Q: The target is a DUF4157 domain-containing protein from Armatimonadota: MSWWCALSPDARLDEAITLIATVPGYEAVAAHLRRCTIRYVPTLEDRGQVTRFTGVILIGPEALYQGVVGLAETLVHEEYHTRQHPLLKTHSFWSGVFTRTDVMARYERPAYQAAADFLDSLARTHPEHAEEAQAEAELVRASYTSLYGLDP

The starting minibinder is: QSKRSGDYVSLEIEDVPGVSVKEKILVRRALGRVIREALKDPDSELDITIRSDGIVIIEAIFSDGSRYTEIVKLKGKDYEQLKITVSFQ

A model of the two together, with the target as the first chain:
Amino acid sequence: MSWWCALSPDARLDEAITLIATVPGYEAVAAHLRRCTIRYVPTLEDRGQVTRFTGVILIGPEALYQGVVGLAETLVHEEYHTRQHPLLKTHSFWSGVFTRTDVMARYERPAYQAAADFLDSLARTHPEHAEEAQAEAELVRASYTSLYGLDP
Amino acid sequence: QSKRSGDYVSLEIEDVPGVSVKEKILVRRALGRVIREALKDPDSELDITIRSDGIVIIEAIFSDGSRYTEIVKLKGKDYEQLKITVSFQ
């Protein structure tokens, strides 16, 4: 079976959110994503980000072309950020007690964990995606460890 | 091998024995990054080389001749049968 992404950006996003909705315990996350403003930004450097004060989810080409499982993981990660207070990633909010890297680690850790937990649940509930979801979860955990030196 | 002609890409990667799921994910991620760079220049070209030793070279070649390059090393054999089809939309 070929794995490929022939769909438009909007269709790919819809496919990923639909997949999230099928995973037990993630129906609310999918419903919330359907209410979010999600924009594909072809020049975005990151896989995804959330705008600080308007809460718009931005998706870049790297995330869009990951396939449906990887894109779903990215959307779960960014959905978590939409629920975090926007000042949490601001160095001045922490009164200079923590380094910028420490602040970003505290901001990012729960989003990485939410994404990895989603992938674990997807792997348990969807045999057709299990191998891919397991591989993606390993990569999510490895990425967090590499960037921040800590397990999510 | 593909010339850029639009704002997004249709991508197809054939399922070939000997390439693991994790390796396909890494290739897809690298390709997404190169597409991001290629989309910055409407006159850019995308070039993909799959070598028999398992090296996948993915490049955006910009109108000024400069390049953005991603390299993914694959384990196993039969890499020549891996097909990656890219169409700008």

A: All structures and binding effects here are computed predictions, not measurements.

Q: Binder V9 hydrogen-bonds through its backbone to target R12 and Y65, R28 rests on target W3, Y65 and Q66, and G32 grazes target P61, E62 and Y65. What's the binding outcome of V9W, R28Y and G32N?

A: A large predicted reduction. No reliable pose emerges, so contacts cannot show which mutation is responsible.

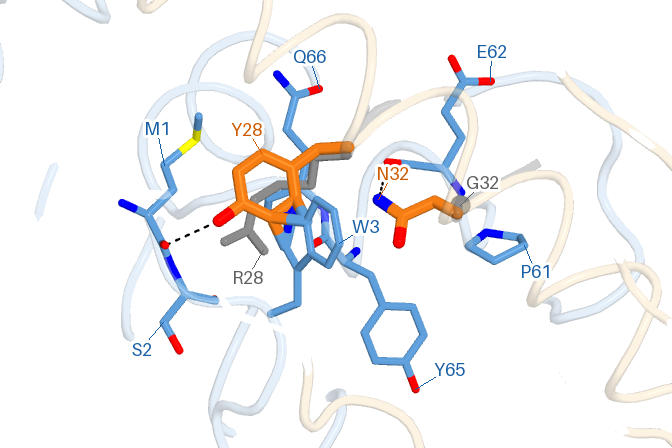
R28Y and G32N near target W3, E62 and Y65, with old side chains gray, new ones orange and target residues blue. Here and below, any dashes link polar atoms that lie close in one sampled model; only those that persist from model to model count as bonds in the text.

Q: Binder E14 brushes target S2, and K40 forms a salt bridge with target E45. Tell me what E14L and K40G, together with R28W, do to affinity.

A: They lower predicted affinity sharply, leaving no dependable pose. Removing positive charges may suit this acidic surface poorly.

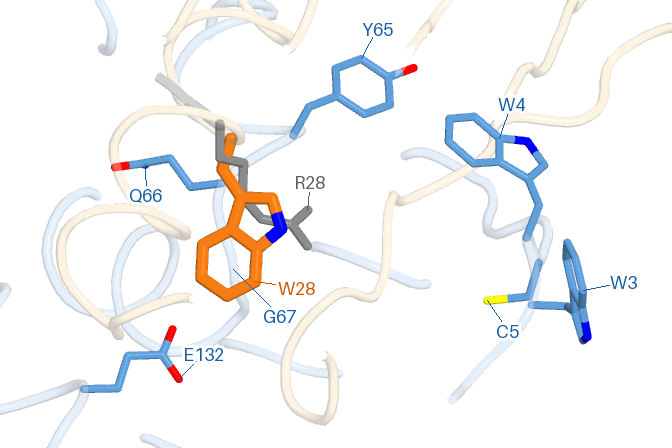
R28W near target W3, Q66 and E132.

Q: Binder I13, like R28, touches target W3, while I25 lies against target A135, E136 and L139. Claim: a candidate with I13F, I25Y and R28Q binds about as well as the incumbent. True or false?

A: False; it is predicted to bind far worse. Its placement is uncertain, so crowding by the new rings is only a guess.

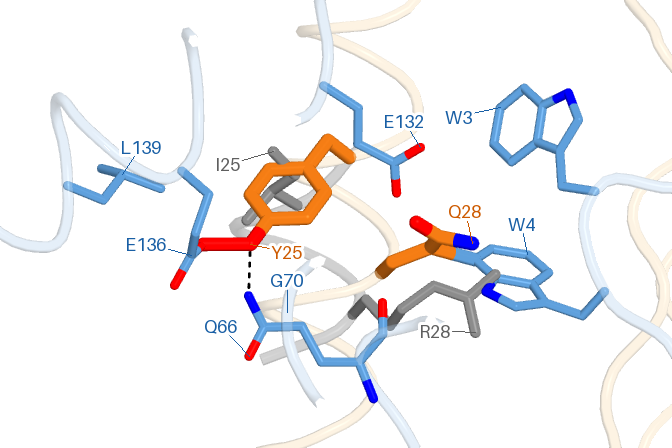
I25Y and R28Q near target W3, E136 and L139.

Q: Binder V9 and G32 border target Y65, and E12 skims target S2 and W4. Are V9L, E12D and G32F likely to make the binder stickier?

A: No, it is expected to be far less sticky, with no credible pose. Position 32 may lack room for a side chain.

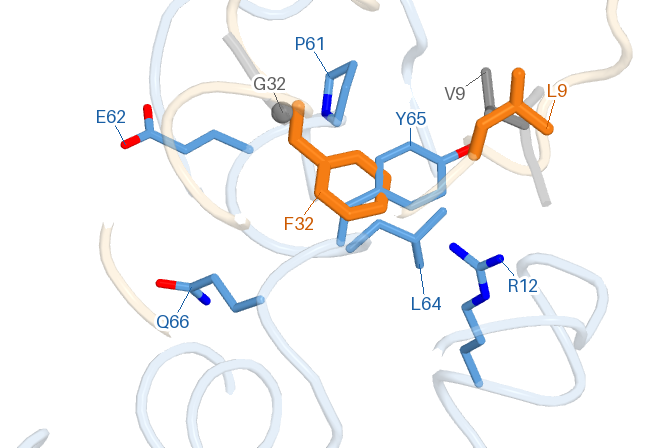
V9L and G32F overlaid on the earlier pose, near target R12, E62 and Y65.

Q: Binder I13 and K24 touch target W3. Binder R36 lies along target T43, L44 and P61, and bonds to both the backbone and carboxylate of target E45. Which binds more tightly, the incumbent or a candidate with I13L, K24Y and R36W?

A: The incumbent, by a wide predicted margin. The candidate has no trustworthy pose, perhaps because tryptophan cannot replace arginine's salt bridge.

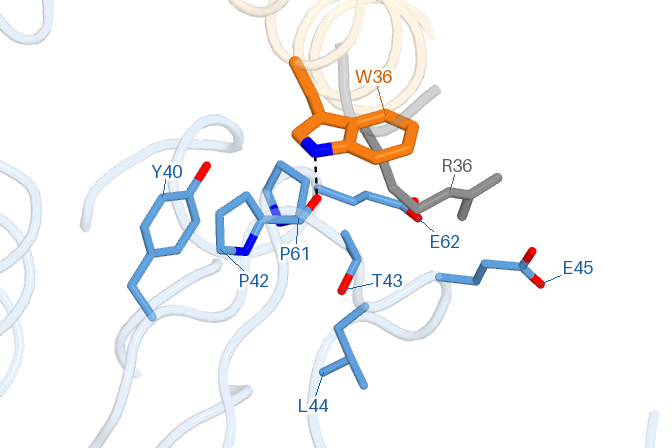
R36W near target T43, E45 and P61.

Q: Binder L39, in the first helix, sits on target loop residue P42. Would L39F make the binder better?

A: Probably, yes; predicted binding improves, and this becomes the incumbent. F39 still meets P42, and an aromatic face plausibly fits proline's ring better. Elsewhere, binder R29 reaches target E62, and binder K24 leaves target W3.

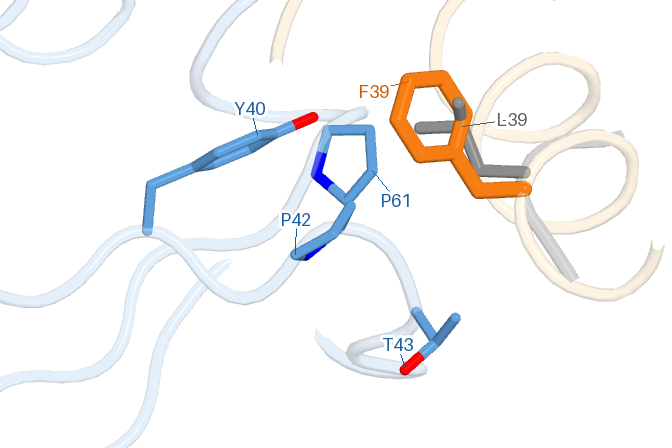
L39F near target Y40 and P42.

Q: Binder L11 only grazes target C5, I13 now lacks a steady partner, and L26 brushes target L139. What's the outcome of L11V, I13L and L26F?

A: A predicted improvement, and all are carried forward. Binder V11 pairs backbones with target C5, L13's backbone bonds to target S2, and both touch target W4. Binder F26 settles against target L139. Better strand pairing may help, though no mutation is isolated.

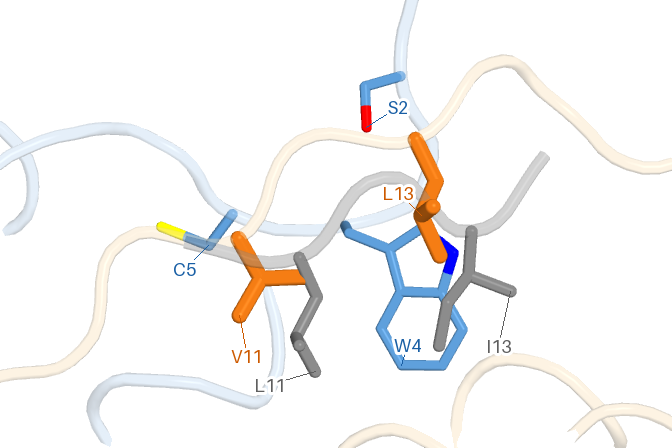
L11V and I13L near target S2, W4 and C5.

Q: Binder R36 still spans the target's T43 to E45 loop. Tell me what R36S does to affinity.

A: It lowers predicted affinity greatly. Serine bonds to the backbone of target T43 and L44 and touches P61, but loses E45. Binder V11 also stops pairing with target C5. Arginine's reach and charge probably both matter.

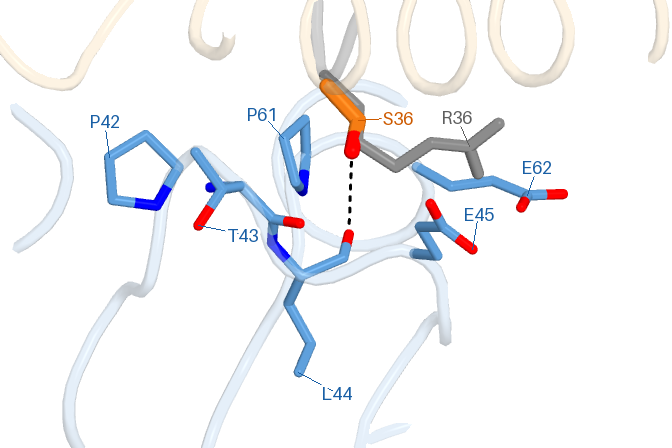
R36S near target T43, L44 and E45.

Q: Binder Y8 covers target S8 and P9, R28 touches target Q66 and pairs with E132, and I35 meets target P61 and Y65. Claim: Y8I, R28T and I35L together leave binding about equal. True or false?

A: False; modelled binding is worse. Binder I8 has no lasting contact, T28 touches target W4 and Q66 without the salt bridge, and L35 keeps only target Y65. Any of these losses could contribute.

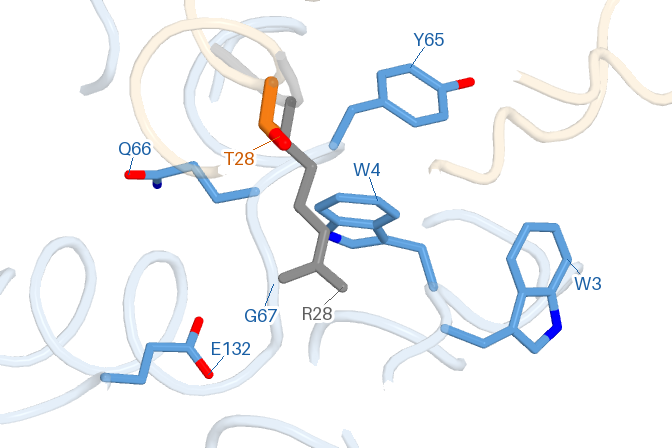
R28T near target W4, Q66 and E132.

Q: Is Y8D alone, replacing the ring on target S8 and P9, likely to make the binder stickier?

A: No, it is predicted to be less sticky. Binder D8 finds no steady partner, the pose shifts, and backbone bonds to target C5 and Y65 disappear. As isoleucine also loses contact here, tyrosine's broad ring may steady this loop.

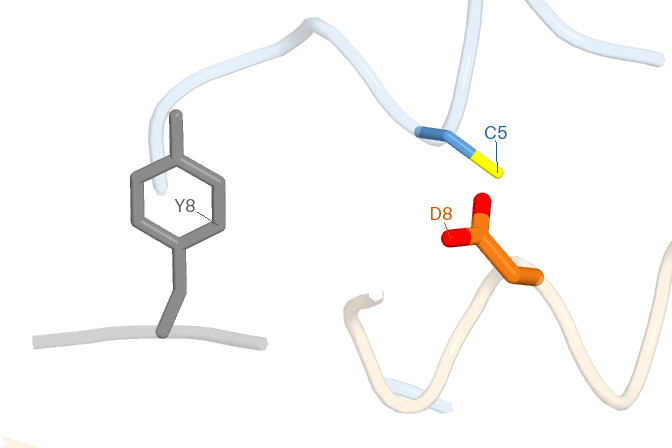
Y8D near target C5, with the old binder overlaid on the new pose.

Q: Binder L13 contacts target S2 and W4, I35 touches target P61 and Y65, and R51, in the second strand, has no steady target contact. Compare the L13I, I35V and R51T candidate with the incumbent: which binds more tightly?

A: The candidate, by prediction, so it takes over. The restored I13 rests on target W3 and pairs backbones with it, V35 keeps target Y65, and T51 stays unengaged. Isoleucine's preference for strands may help, but its share cannot be separated.

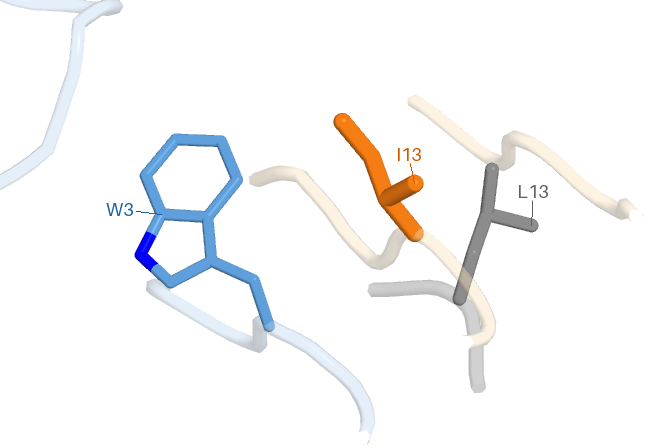
L13I near target W3, with the old binder overlaid on the new pose.

Q: Binder F39 rests on target P42. Would going back with F39L make the binder better?

A: Probably not; predicted binding is worse. Leucine still touches P42, but backbone bonds from binder V9 to target R12 and binder V11 to target C5 vanish. Phenylalanine may help position the whole binder.

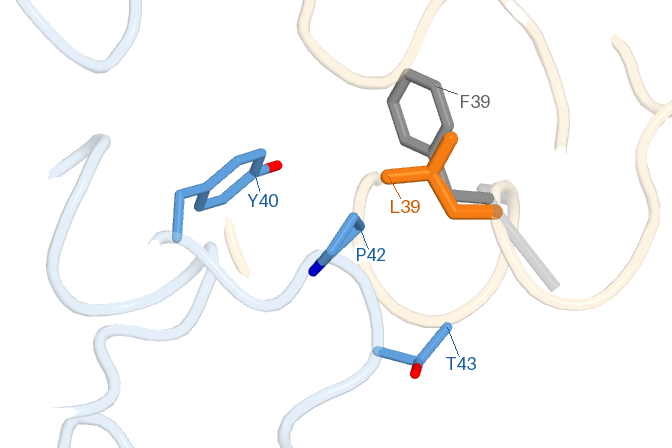
F39L near target Y40, P42 and T43.

Q: What's the binding outcome of F39Q, at that same contact with target P42?

A: A large predicted reduction. Glutamine reaches P42, but binder I13 loses its backbone pairing with target W3, and binder D7 leaves target Y40. A flexible polar chain is probably a poor partner for proline.

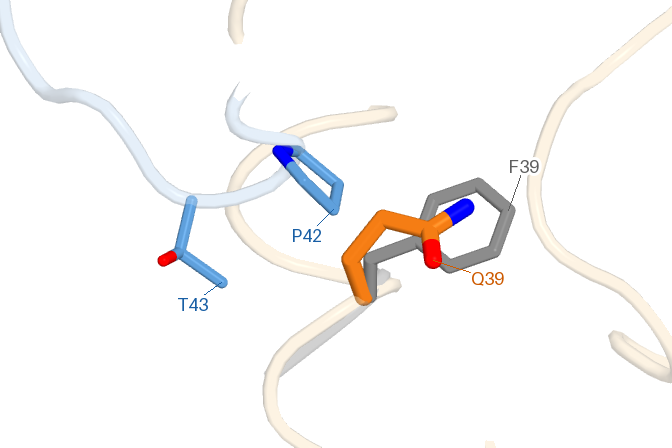
F39Q near target P42 and T43.

Q: Binder D7 touches target Y40 and P42, V11 engages target W3, C5 and Y65, and R36 holds target E45. Tell me what D7W, V11W and R36N do to affinity.

A: They lower it steeply in the predictions. Binder W7 merely skims target C5 and P9, and W11 has no stable contact. Binder N36 bonds to the backbone of target P42 to L44 but, like serine, misses E45, which may explain part of the drop.

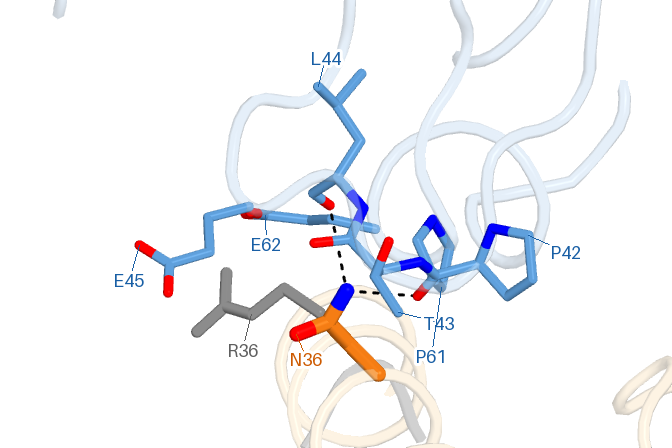
R36N near target P42, T43, L44 and E45.

Q: Binder S10 touches target A6, G32 grazes target P61, E62 and Y65, and F39 meets target P42. Claim: a candidate with S10V, G32F and F39Y roughly matches the incumbent. True or false?

A: False; computed binding is far worse, with no reliable pose. Crowding at position 32 is again plausible, but unproven.

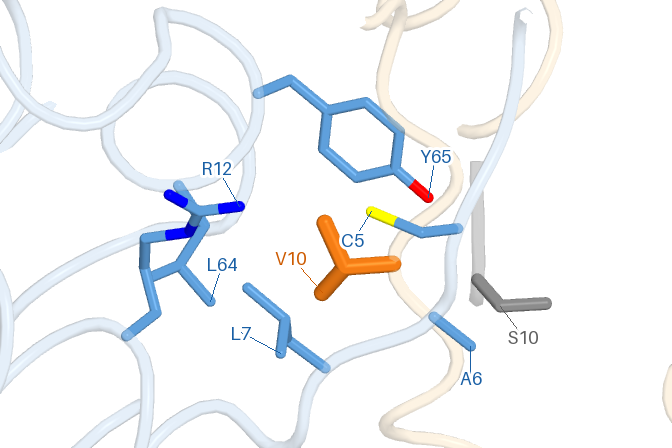
S10V near target C5, A6 and L7.

Q: Binder D7 lies on target Y40 and P42, E12 touches target W4, and K22 forms a salt bridge with target E138. Are D7G, E12H and K22F likely to make the binder stickier?

A: No, predicted binding is about unchanged, and the incumbent stays. Binder H12 keeps target W4 and hydrogen-bonds to S2, F22 trades the salt bridge for packing against target A135, E138 and L139, and G7 makes only faint contact. Gains and losses may cancel.

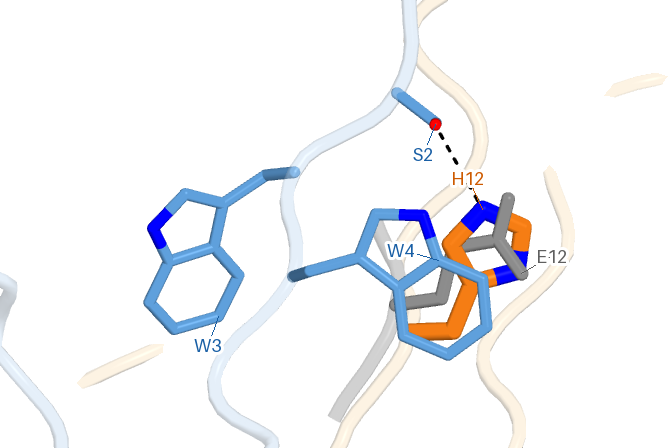
E12H near target S2, W3 and W4.

Q: Binder V9 bonds to target R12 and Y65, V11 pairs with target C5, and E14 brushes target S2. Which binds more tightly, the incumbent or a candidate with V9L, V11L and E14K?

A: The incumbent is predicted to. Binder L9 keeps only its bond to target Y65, L11 shifts to target W4, and K14 still just brushes target S2. Binder I13 also loses its pairing with target W3, suggesting that the leucines disturb the strand's alignment.

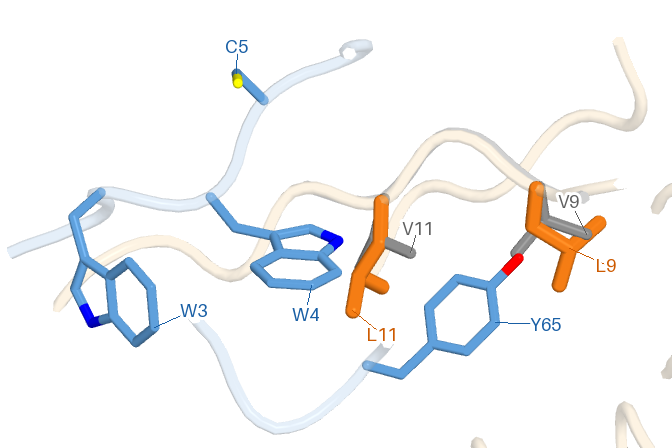
V11L and V9L near target W4, C5 and Y65.

Q: Which design is best overall?

A: The incumbent, carrying L11V, L26F, I35V, L39F and R51T, is predicted to bind far better than the start, with a confidently modelled interface. Its sequence is: QSKRSGDYVSVEIEDVPGVSVKEKIFVRRALGRVVREAFKDPDSELDITITSDGIVIIEAIFSDGSRYTEIVKLKGKDYEQLKITVSFQ

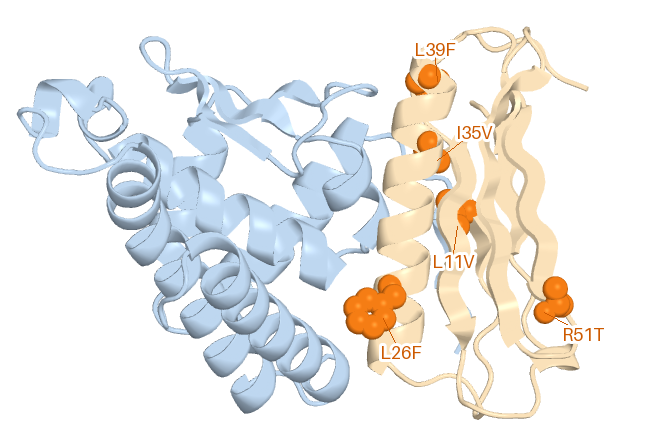
The final complex, with the target pale blue, the binder pale orange and side chains that differ from the start as orange spheres.

Q: What does this target want from a binder?

A: Single mutations give the clearest guidance. The predictions favor a long, positive R36 reaching target E45, an aromatic F39 on target P42, and the Y8 ring over target S8 and P9.

Less directly, they favor beta-branched V9, V11 and I13 in the binder's first strand, whose backbone bonds to target W3, C5, R12 and Y65. The favored helix sets hydrophobic I25 and F26 against target L139, while binder R28, R29 and R33 pair with target E132, E136 and E62, respectively.

They disfavor short polar residues at binder position 36, leucine or glutamine at 39, and aspartate at 8. Enlarging V9, V11 or G32, or replacing R28, also looks risky, although that evidence comes only from combined mutations.